Nanobody replacements against a YbaB/EbfC family protein

Target, a YbaB/EbfC family nucleoid-associated protein from Anaplasmataceae (possibly one domain of it): MPFDDQKFFDLQNAIKKKLGEFRAHQEPKSFDGQSLGGRVRVKIVLSNFLEYKVQEVRVDPSVLEGEAFMVEDLIKAAFDDAFRKSVEHNKGLISSLMSFHF

Starting nanobody: QVQLVESGGGLVQPGGSLRLSCAASRSISSFLYTGWYRQAPGKERESVASHEGGGIIYYADSVKGRFTISRDNAKNTVYLQMNSLKPEDTAVYYCTTYGRRGRGFSWGQGTQVTVSS

Folding the sequences together gives this model.
């Protein structure tokens, strides 16, 4: 299908503008999770909407005296707490992007 | 050292209810964590429900909507209300606690729950 040169450049500029707005929302954001009153703490960082990195895992030494399955459960709970916070953050961002119209 | 005594187990038909109790030898208001675990024959011990300081409550997916954990600080007792019981809930149920002073976890000796028709 033939494509008008002016329409092509207008489309490119519109796409570039939207990509710029999209990238502005990609600044790294950290989320802290915890369990057992903060004796298990984790920090995750979300960047580029899709890239998660575990930045920190801290476990109080007295927690490590427990059975392995309990320590595993408490660490999982701390990550679930951090991910829950990131989901709430992402829901707000997704809602903003879904108002986008061509 | 905290001593924990579970009670309230027994034999019940599918769809029935039981209320487990865990009496503590020290004030439970000083615990950062109270929880229920269970172990079925031939299976690993698994988390069922827990109550952390600040009111955070966890339930395993297999028991959500059917089981309710609660605490009575005046009686130094943690409860597990089990409704709509199923044969797969058959297990020895253990309570556990973790104190604010970081002495590690304490366990009860367990109470048997059997769900069978």
């Amino acid at each position: 299908m033939p494509f008008d040169d002016q329409k092509f450049f207008d489309l490119q500029n519109a796409i570039k503008k939207k990509l710029g707005e999209f990238r502005a929302h990609q600044e790294p954001k950290s989320f802290d999770g915890q369990s057992l009153g903060g004796r298990v703490r984790v920090k995750i960082v979300l960047s580029n909407f899709l890239e998660y990195k575990v930045q920190e895992v801290r476990v109080d030494p007295s927690v490590l005296e427990g059975e392995a399955f309990m320590v595993e459960d408490l660490i999982k709970a701390a990550f679930d707490d951090a991910f829950r916070k990131s989901v709430e953050h992402n829901k707000g961002l997704i809602s903003s992007l879904m108002s986008f119209h061509f | 050292q905290v001593q924990l005594v579970e009670s309230g187990g027994g034999l019940v038909q599918p769809g029935g209810s039981l209320r487990l109790s865990c009496a503590a030898s020290r004030s439970i208001s000083s615990f950062l964590y109270t929880g229920w675990y269970r172990q079925a024959p031939g299976k690993e011990r698994e988390s069922v429900a827990s109550h952390e300081g600040g009111g955070i409550i966890y339930y395993a997916d297999s028991v959500k909507g059917r089981f309710t954990i609660s605490r009575d600080n005046a009686k130094n007792t943690v409860y597990l209300q089990m409704n709509s019981l199923k044969p797969e809930d058959t297990a020895v149920y253990y309570c556990t606690t973790y104190g604010r002073r970081g002495r590690g976890f304490s366990w009860g000796q367990g109470t048997q729950v059997t769900v069978s028709s």

The target site was mostly helical, combining nonpolar V63, F69, M70, L74 and A77 with polar S62 and charged E65, D73, K76 and D80. Strand residue R39 and loop residues L36, G37, G66 and E67 completed it. Numbering is sequential along each chain, with no antibody scheme. All structures and binding effects here are computed predictions that only experiments could confirm.

Replacements were always in the nanobody, and each design was built on and compared with the best so far, called the reference. The first reference was the starting nanobody, which had no reliable pose on the target.

E52F/Y98L/G102S/R103T was expected to hurt. It removed an acid from CDR2 and an aromatic ring and a positive charge from CDR3. Neither version docked convincingly, so contacts could not explain the result.

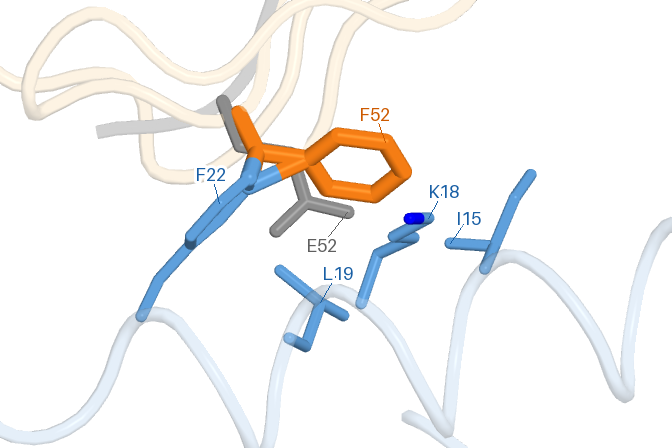
E52F with target I15, K18, L19 and F22, the old binder laid onto the new pose (old side chain gray, new orange, target residues blue). Each close-up shows one of several predicted models, with close polar atoms joined by dashes; some don't hold up in repeat predictions, and the text doesn't count them.

Y33I/G102P left the nanobody less likely to bind, by the model. Isoleucine took away a CDR1 ring and proline restricted the CDR3 backbone, but there was again no dependable pose to interpret.

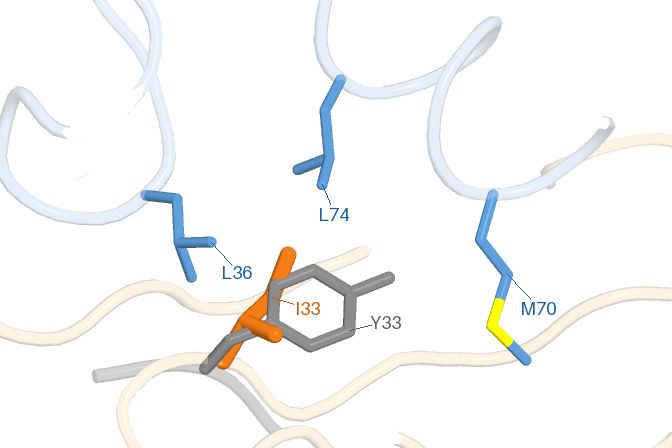
Y33I shown with target L36, M70 and L74.

Y58R/G104K was expected to help, and became the reference. A credible pose emerged, with R58 in CDR2 resting against target A77, while K104 in CDR3 made no lasting contact. Arginine's long hydrocarbon stem can cover a small nonpolar residue, and its charge may have suited this acidic helix, though the two replacements were not tested separately.

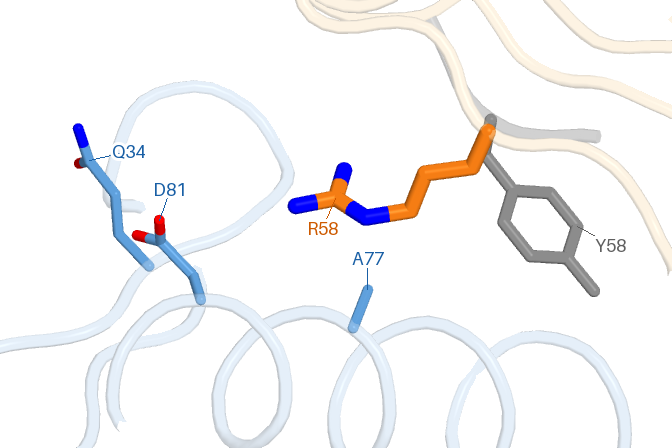
Y58R alongside target Q34, A77 and D81.

Y33V/E52L/Y98W/F105E made binding less likely, by the model, and the pose became uncertain. In the reference, nanobody Y33 lay against target L36 and L74, E52 hydrogen-bonded to the target's L36 backbone, and F105 covered target L36, V63, G66, M70 and L74. Putting a carboxylate on that greasy patch was a plausible cost.

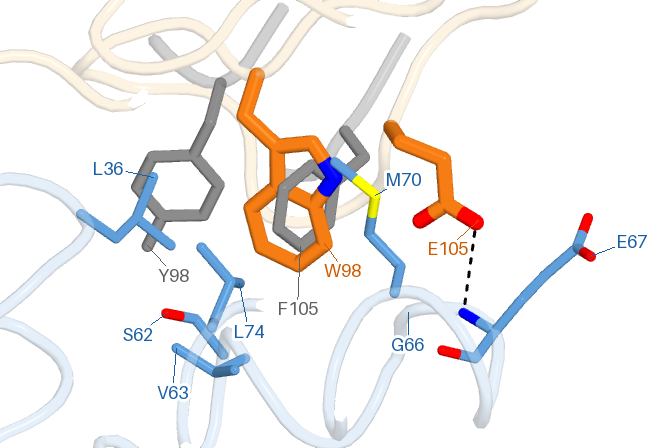
Y98W and F105E with target L36, S62, V63, G66, E67, M70 and L74.

With L32Q/F105L, the nanobody was less likely to bind, by the model, and had no clear placement. L32 in CDR1 had leaned on target L36 and R39. Glutamine made that position polar, while leucine at 105 stayed nonpolar but offered less surface than the ring. Either could have loosened the packing.

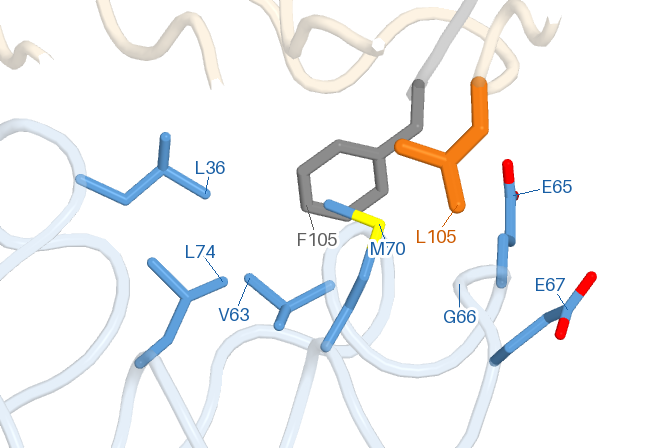
F105L among target L36, V63, E65, G66, E67, M70 and L74.

E52Y/R58Q/Y98L/F105R was expected to hurt badly. Nanobody Y98 had packed against target L36 and R39 and hydrogen-bonded to S62, and leucine could not supply that bond. The design also gave up the charge at 58 and put one at the nonpolar 105 contact. No trustworthy pose remained to separate these effects.

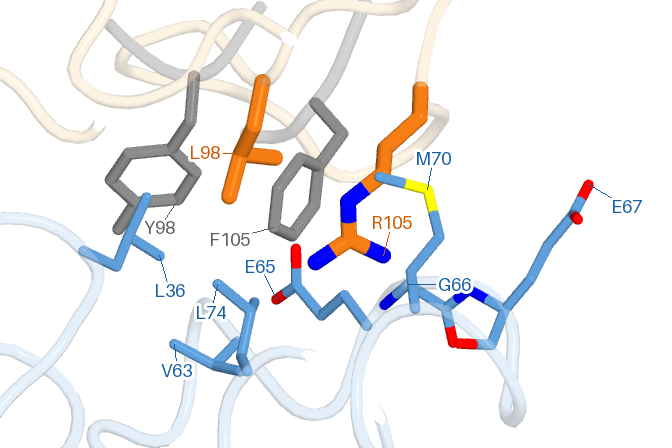
F105R and Y98L with target L36, V63, E65, G66, E67, M70 and L74.

R58Y/F105Y lowered the likelihood of binding, by the model, and left the docking unresolved. It restored the starting tyrosine in place of the arginine beside target A77, and added a hydroxyl to the ring on the target's V63, M70 and L74. A hydroxyl is costly to bury without a partner, but the reversion alone might have been responsible.

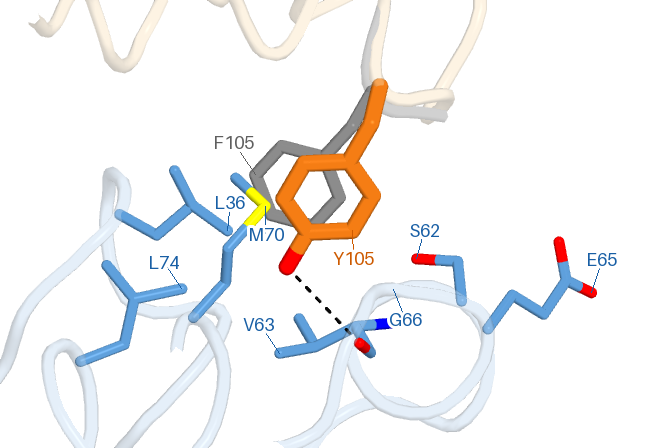
F105Y beside target L36, S62, V63, E65, G66, M70 and L74.

Y33G/R58A was expected to do considerable harm. It stripped away the side chain covering target L36 and L74 and cut the one against A77 down to a methyl. The pose dissolved into uncertainty, consistent with the nanobody needing bulk at one or both positions.

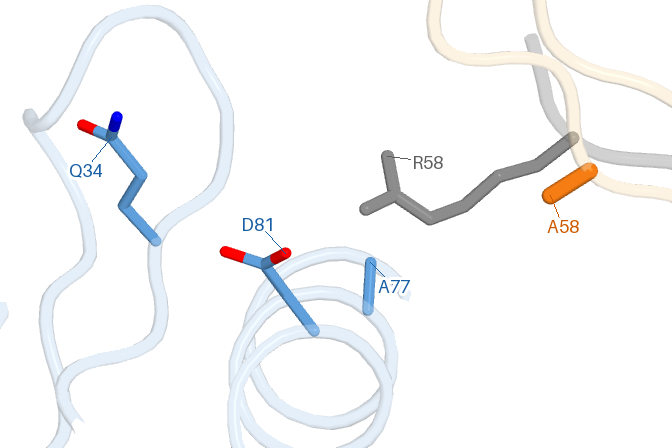
R58A with target Q34, A77 and D81.

Y33N/R58D/Y98F/F105L gave a nanobody far less likely to bind, by the model, without a settled pose. Two rings on the target's nonpolar surface shrank, and position 98 lost the hydroxyl that bonded to target S62. Aspartate also brought negative charge toward a helix carrying target D73 and D80, which may have repelled it.

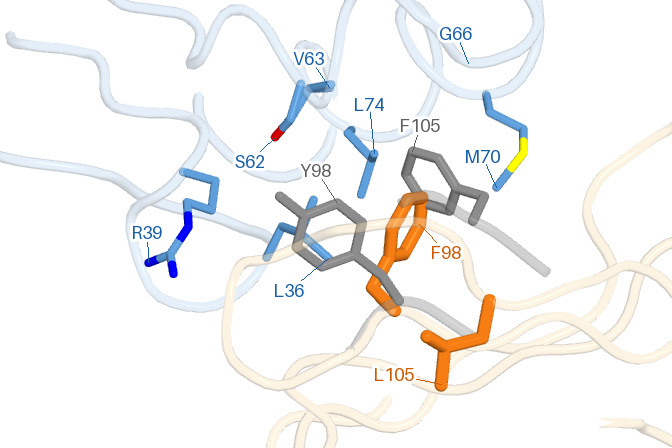
Y98F and F105L, the variant laid onto the earlier design's pose, with target L36, R39, S62, V63, G66, M70 and L74.

For Y98T/R100G/R103K/F105Y, the replacements were expected to hurt. Nanobody R100 had only grazed target R39, while R103 had formed a salt bridge with target D60 despite sitting near the positive R39. Lysine kept that charge, but threonine was probably too short to stand in for Y98 against target L36. No firm pose was available to check this.

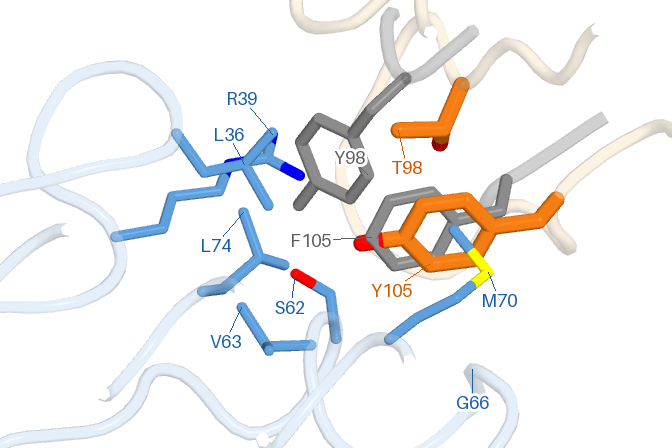
F105Y and Y98T with target L36, R39, S62, V63, G66, M70 and L74.

Y98R/R100F/R103F/F105K was less likely to bind, by the model, and could not be placed reliably. It moved CDR3's positive charges to the two positions that packed on target L36 and removed the partner of target D60. Rings at 100 and 103 apparently did not compensate.

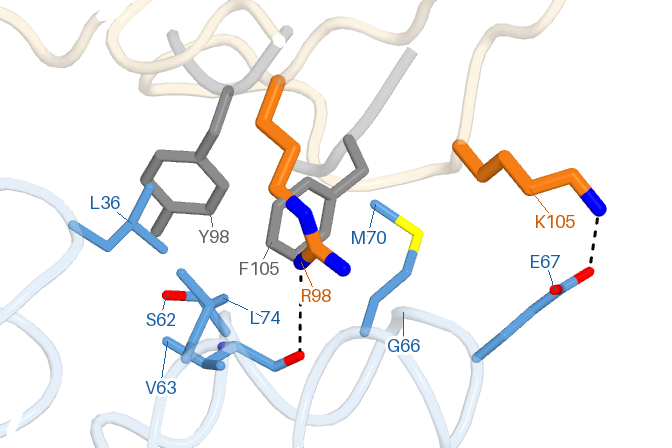
Y98R and F105K amid target L36, S62, V63, G66, E67, M70 and L74.

E52L/T96Y/R101E/G102A was expected to help greatly, and all four replacements were carried forward. In CDR3, T96 had just brushed target M70, whereas Y96 packed against both F69 and M70, a good chemical match for an aromatic ring. L52 gave up the glutamate's contacts with target S35 and L36 and lightly touched D73, L74 and A77. Nanobody E101 and A102 made no persistent contact.

Elsewhere, nanobody Y33 gained packing on target M70 and D73 and a hydrogen bond to D73. Three contacts disappeared: nanobody Y37 with target D73, R45 with F69, and F105 with L74. The new ring and the removal of an acid near target D73 were both plausible contributors, but neither was isolated.

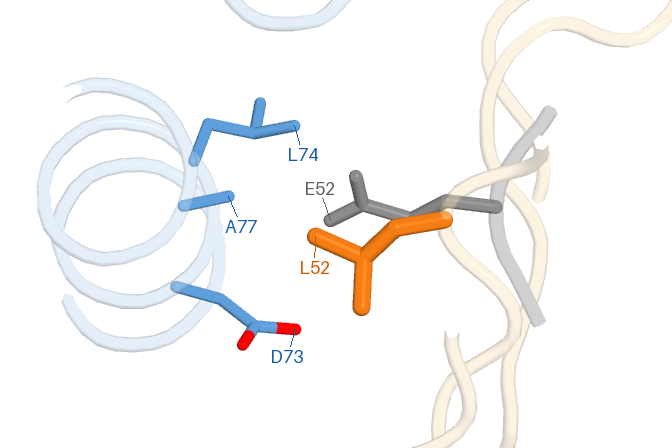
E52L with target D73, L74 and A77, the old binder laid onto the new pose.

S30D/L52E/R58Y/Y98E made the nanobody much less likely to bind, by the model, and its pose was no longer secure. In the new reference, R58 formed salt bridges with target D73 and D80 and hydrogen-bonded to the D73 backbone, despite the nearby positive K76. Tyrosine could not replace those charge pairs. Glutamate also returned to 52, near the acidic helix, and displaced the ring at 98. Nanobody S30 had no stable contact to lose.

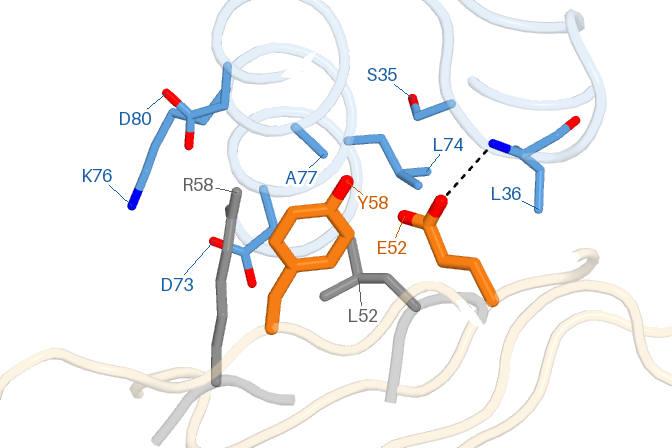
R58Y and L52E with target S35, L36, D73, L74, K76, A77 and D80.

R103Q/F105V was expected to hurt severely. Q103 lost the salt bridge to target D60 and merely skimmed S62 and E65. Where F105 had spanned target V63, G66 and M70, valine reached only M70. The nanobody's framework residues Y37 and R45 also lost packing on target M70 and E67 respectively, suggesting that the damage spread beyond CDR3.

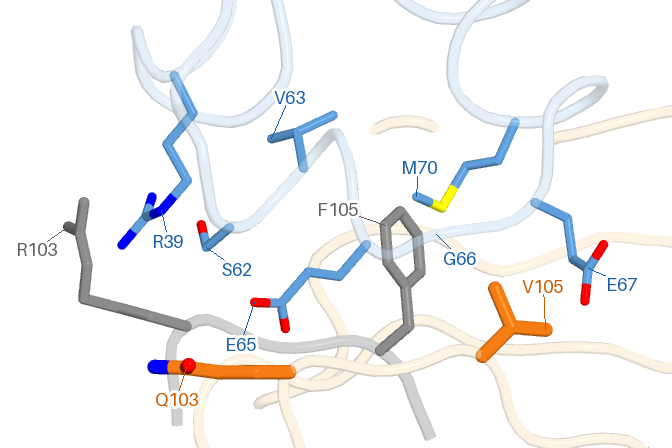
F105V and R103Q with target R39, S62, V63, E65, G66, E67 and M70.

After S50T/Y96W, binding was far less likely, by the model. Threonine kept the CDR2 serine's hydrogen bond to target D73. W96 held on to target M70 but lost F69, which nanobody R45 picked up, and Y33 stopped packing on target M70 and D73. The larger ring, or the extra methyl at 50, may have crowded a snug interface.

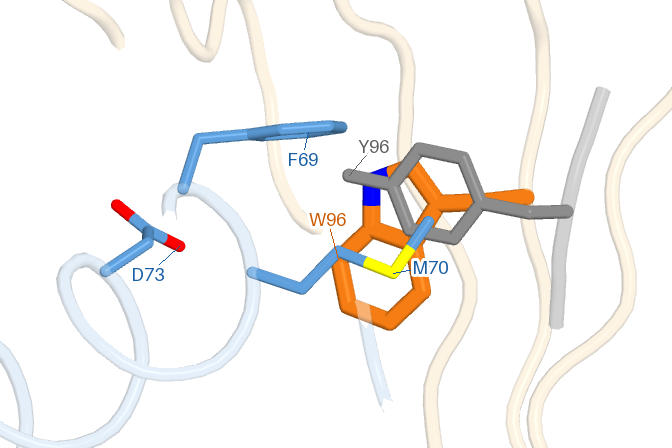
Y96W next to target F69, M70 and D73.

Y96L/F105L was expected to hurt a great deal. L96 touched target M70 but not F69, and L105 traded target V63 for E65 while keeping G66 and M70. Nanobody W107 gained a contact with target E67, but Y33 lost its hold on D73 and Y37 left M70. Being nonpolar did not seem enough, and ring shape probably mattered at one or both positions.

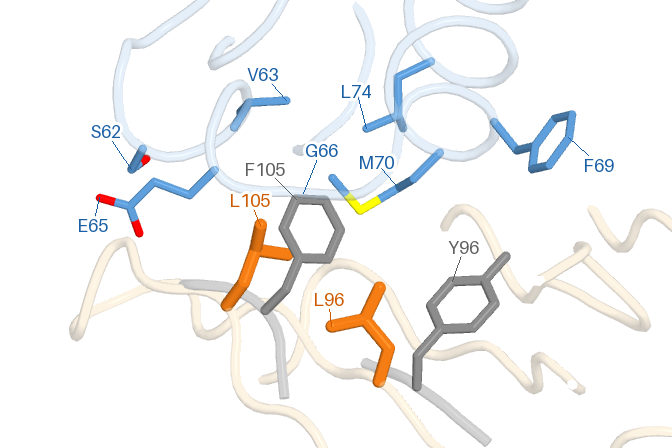
F105L and Y96L with target S62, V63, E65, G66, F69, M70 and L74.

F31L/Y98F/G99F/K104G was more likely to bind, by the model, and took over as the reference. F98 kept the packing on target L36, R39 and S62 without tyrosine's hydrogen bonds to the latter two, so the hydroxyl appeared dispensable here. F99 grazed target R39, G104 grazed S62, and position 31 still had no regular contact. The nanobody's A102 backbone gained a hydrogen bond to target R39, and R103 no longer sat close to that like charge. A better-seated CDR3 may explain the gain, which belonged to the set as a whole.

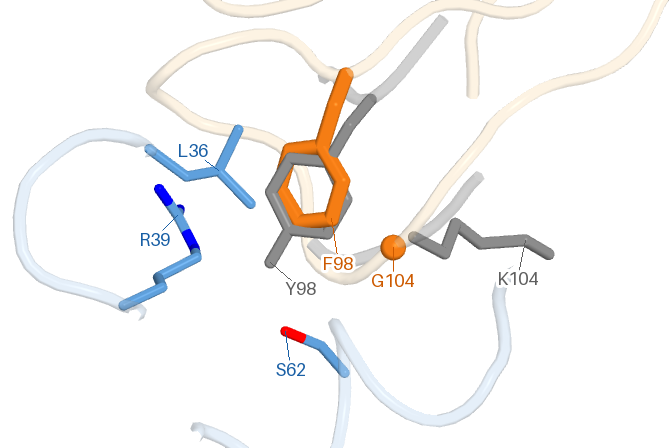
Y98F and K104G with target L36, R39 and S62.

Y96R/F105W was expected to hurt heavily. R96 formed a salt bridge with target E67 and kept M70, but lost F69. W105 hydrogen-bonded to the target's V63 backbone and packed on E65, G66, M70 and L74, while nanobody L32 gained target G37 and Y33 lost M70. The new polar bonds apparently could not make up for disturbed packing around target F69 and M70.

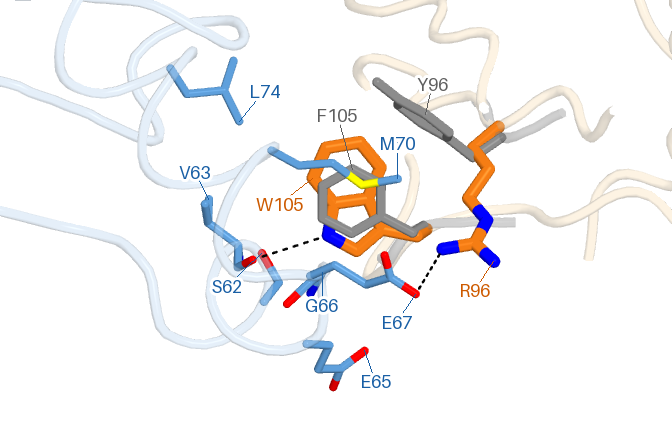
F105W and Y96R with target S62, V63, E65, G66, E67, M70 and L74.

Y33R/G104D came out much less likely to bind, by the model, with no convincing pose. Y33 had packed on target L36, M70, D73 and L74 and hydrogen-bonded to D73. Arginine could in principle pair with that acid, but was probably a poor substitute against the nonpolar residues. Aspartate at 104 also added charge and reduced flexibility beside target S62.

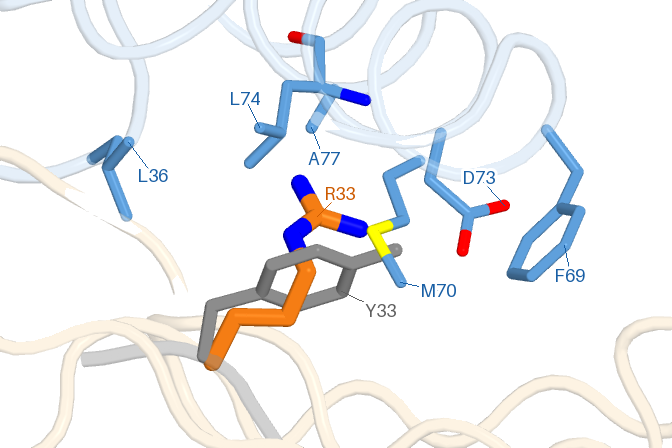
Y33R, the variant laid onto the earlier design's pose, with target L36, F69, M70, D73, L74 and A77.

The best design overall combined F31L/E52L/Y58R/T96Y/Y98F/G99F/R101E/G102A, with position 104 back at glycine. It had a confidently predicted interface and was far more likely to bind than the start, by the model.

Its sequence was: QVQLVESGGGLVQPGGSLRLSCAASRSISSLLYTGWYRQAPGKERESVASHLGGGIIRYADSVKGRFTISRDNAKNTVYLQMNSLKPEDTAVYYCYTFFREARGFSWGQGTQVTVSS

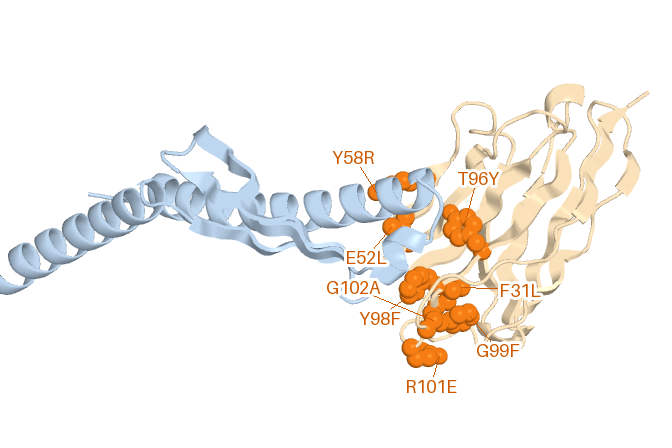
The final complex, with the target pale blue, the nanobody pale orange and side chains that differ from the start as orange spheres.

The predictions favored aromatic packing around target M70: nanobody Y96 on F69 and M70, F105 on V63, G66 and M70, and Y33 on L36, M70 and L74, supported by framework Y37 and W107. Toward target L36 and R39 they favored a ring at nanobody position 98, where phenylalanine sufficed, with CDR3 backbone hydrogen bonds to R39. For the target's acids they favored hydrogen bonds from nanobody Y33 and S50 to D73, arginine at 58 bridging D73 and D80, and framework R45 pairing with E67.

They disfavored designs that put charges or smaller side chains at nanobody positions 33, 98 or 105, enlarged the rings at 96 or 105, or gave up Y96 or R58. Since every replacement came with others, these preferences are inferences from recurring patterns.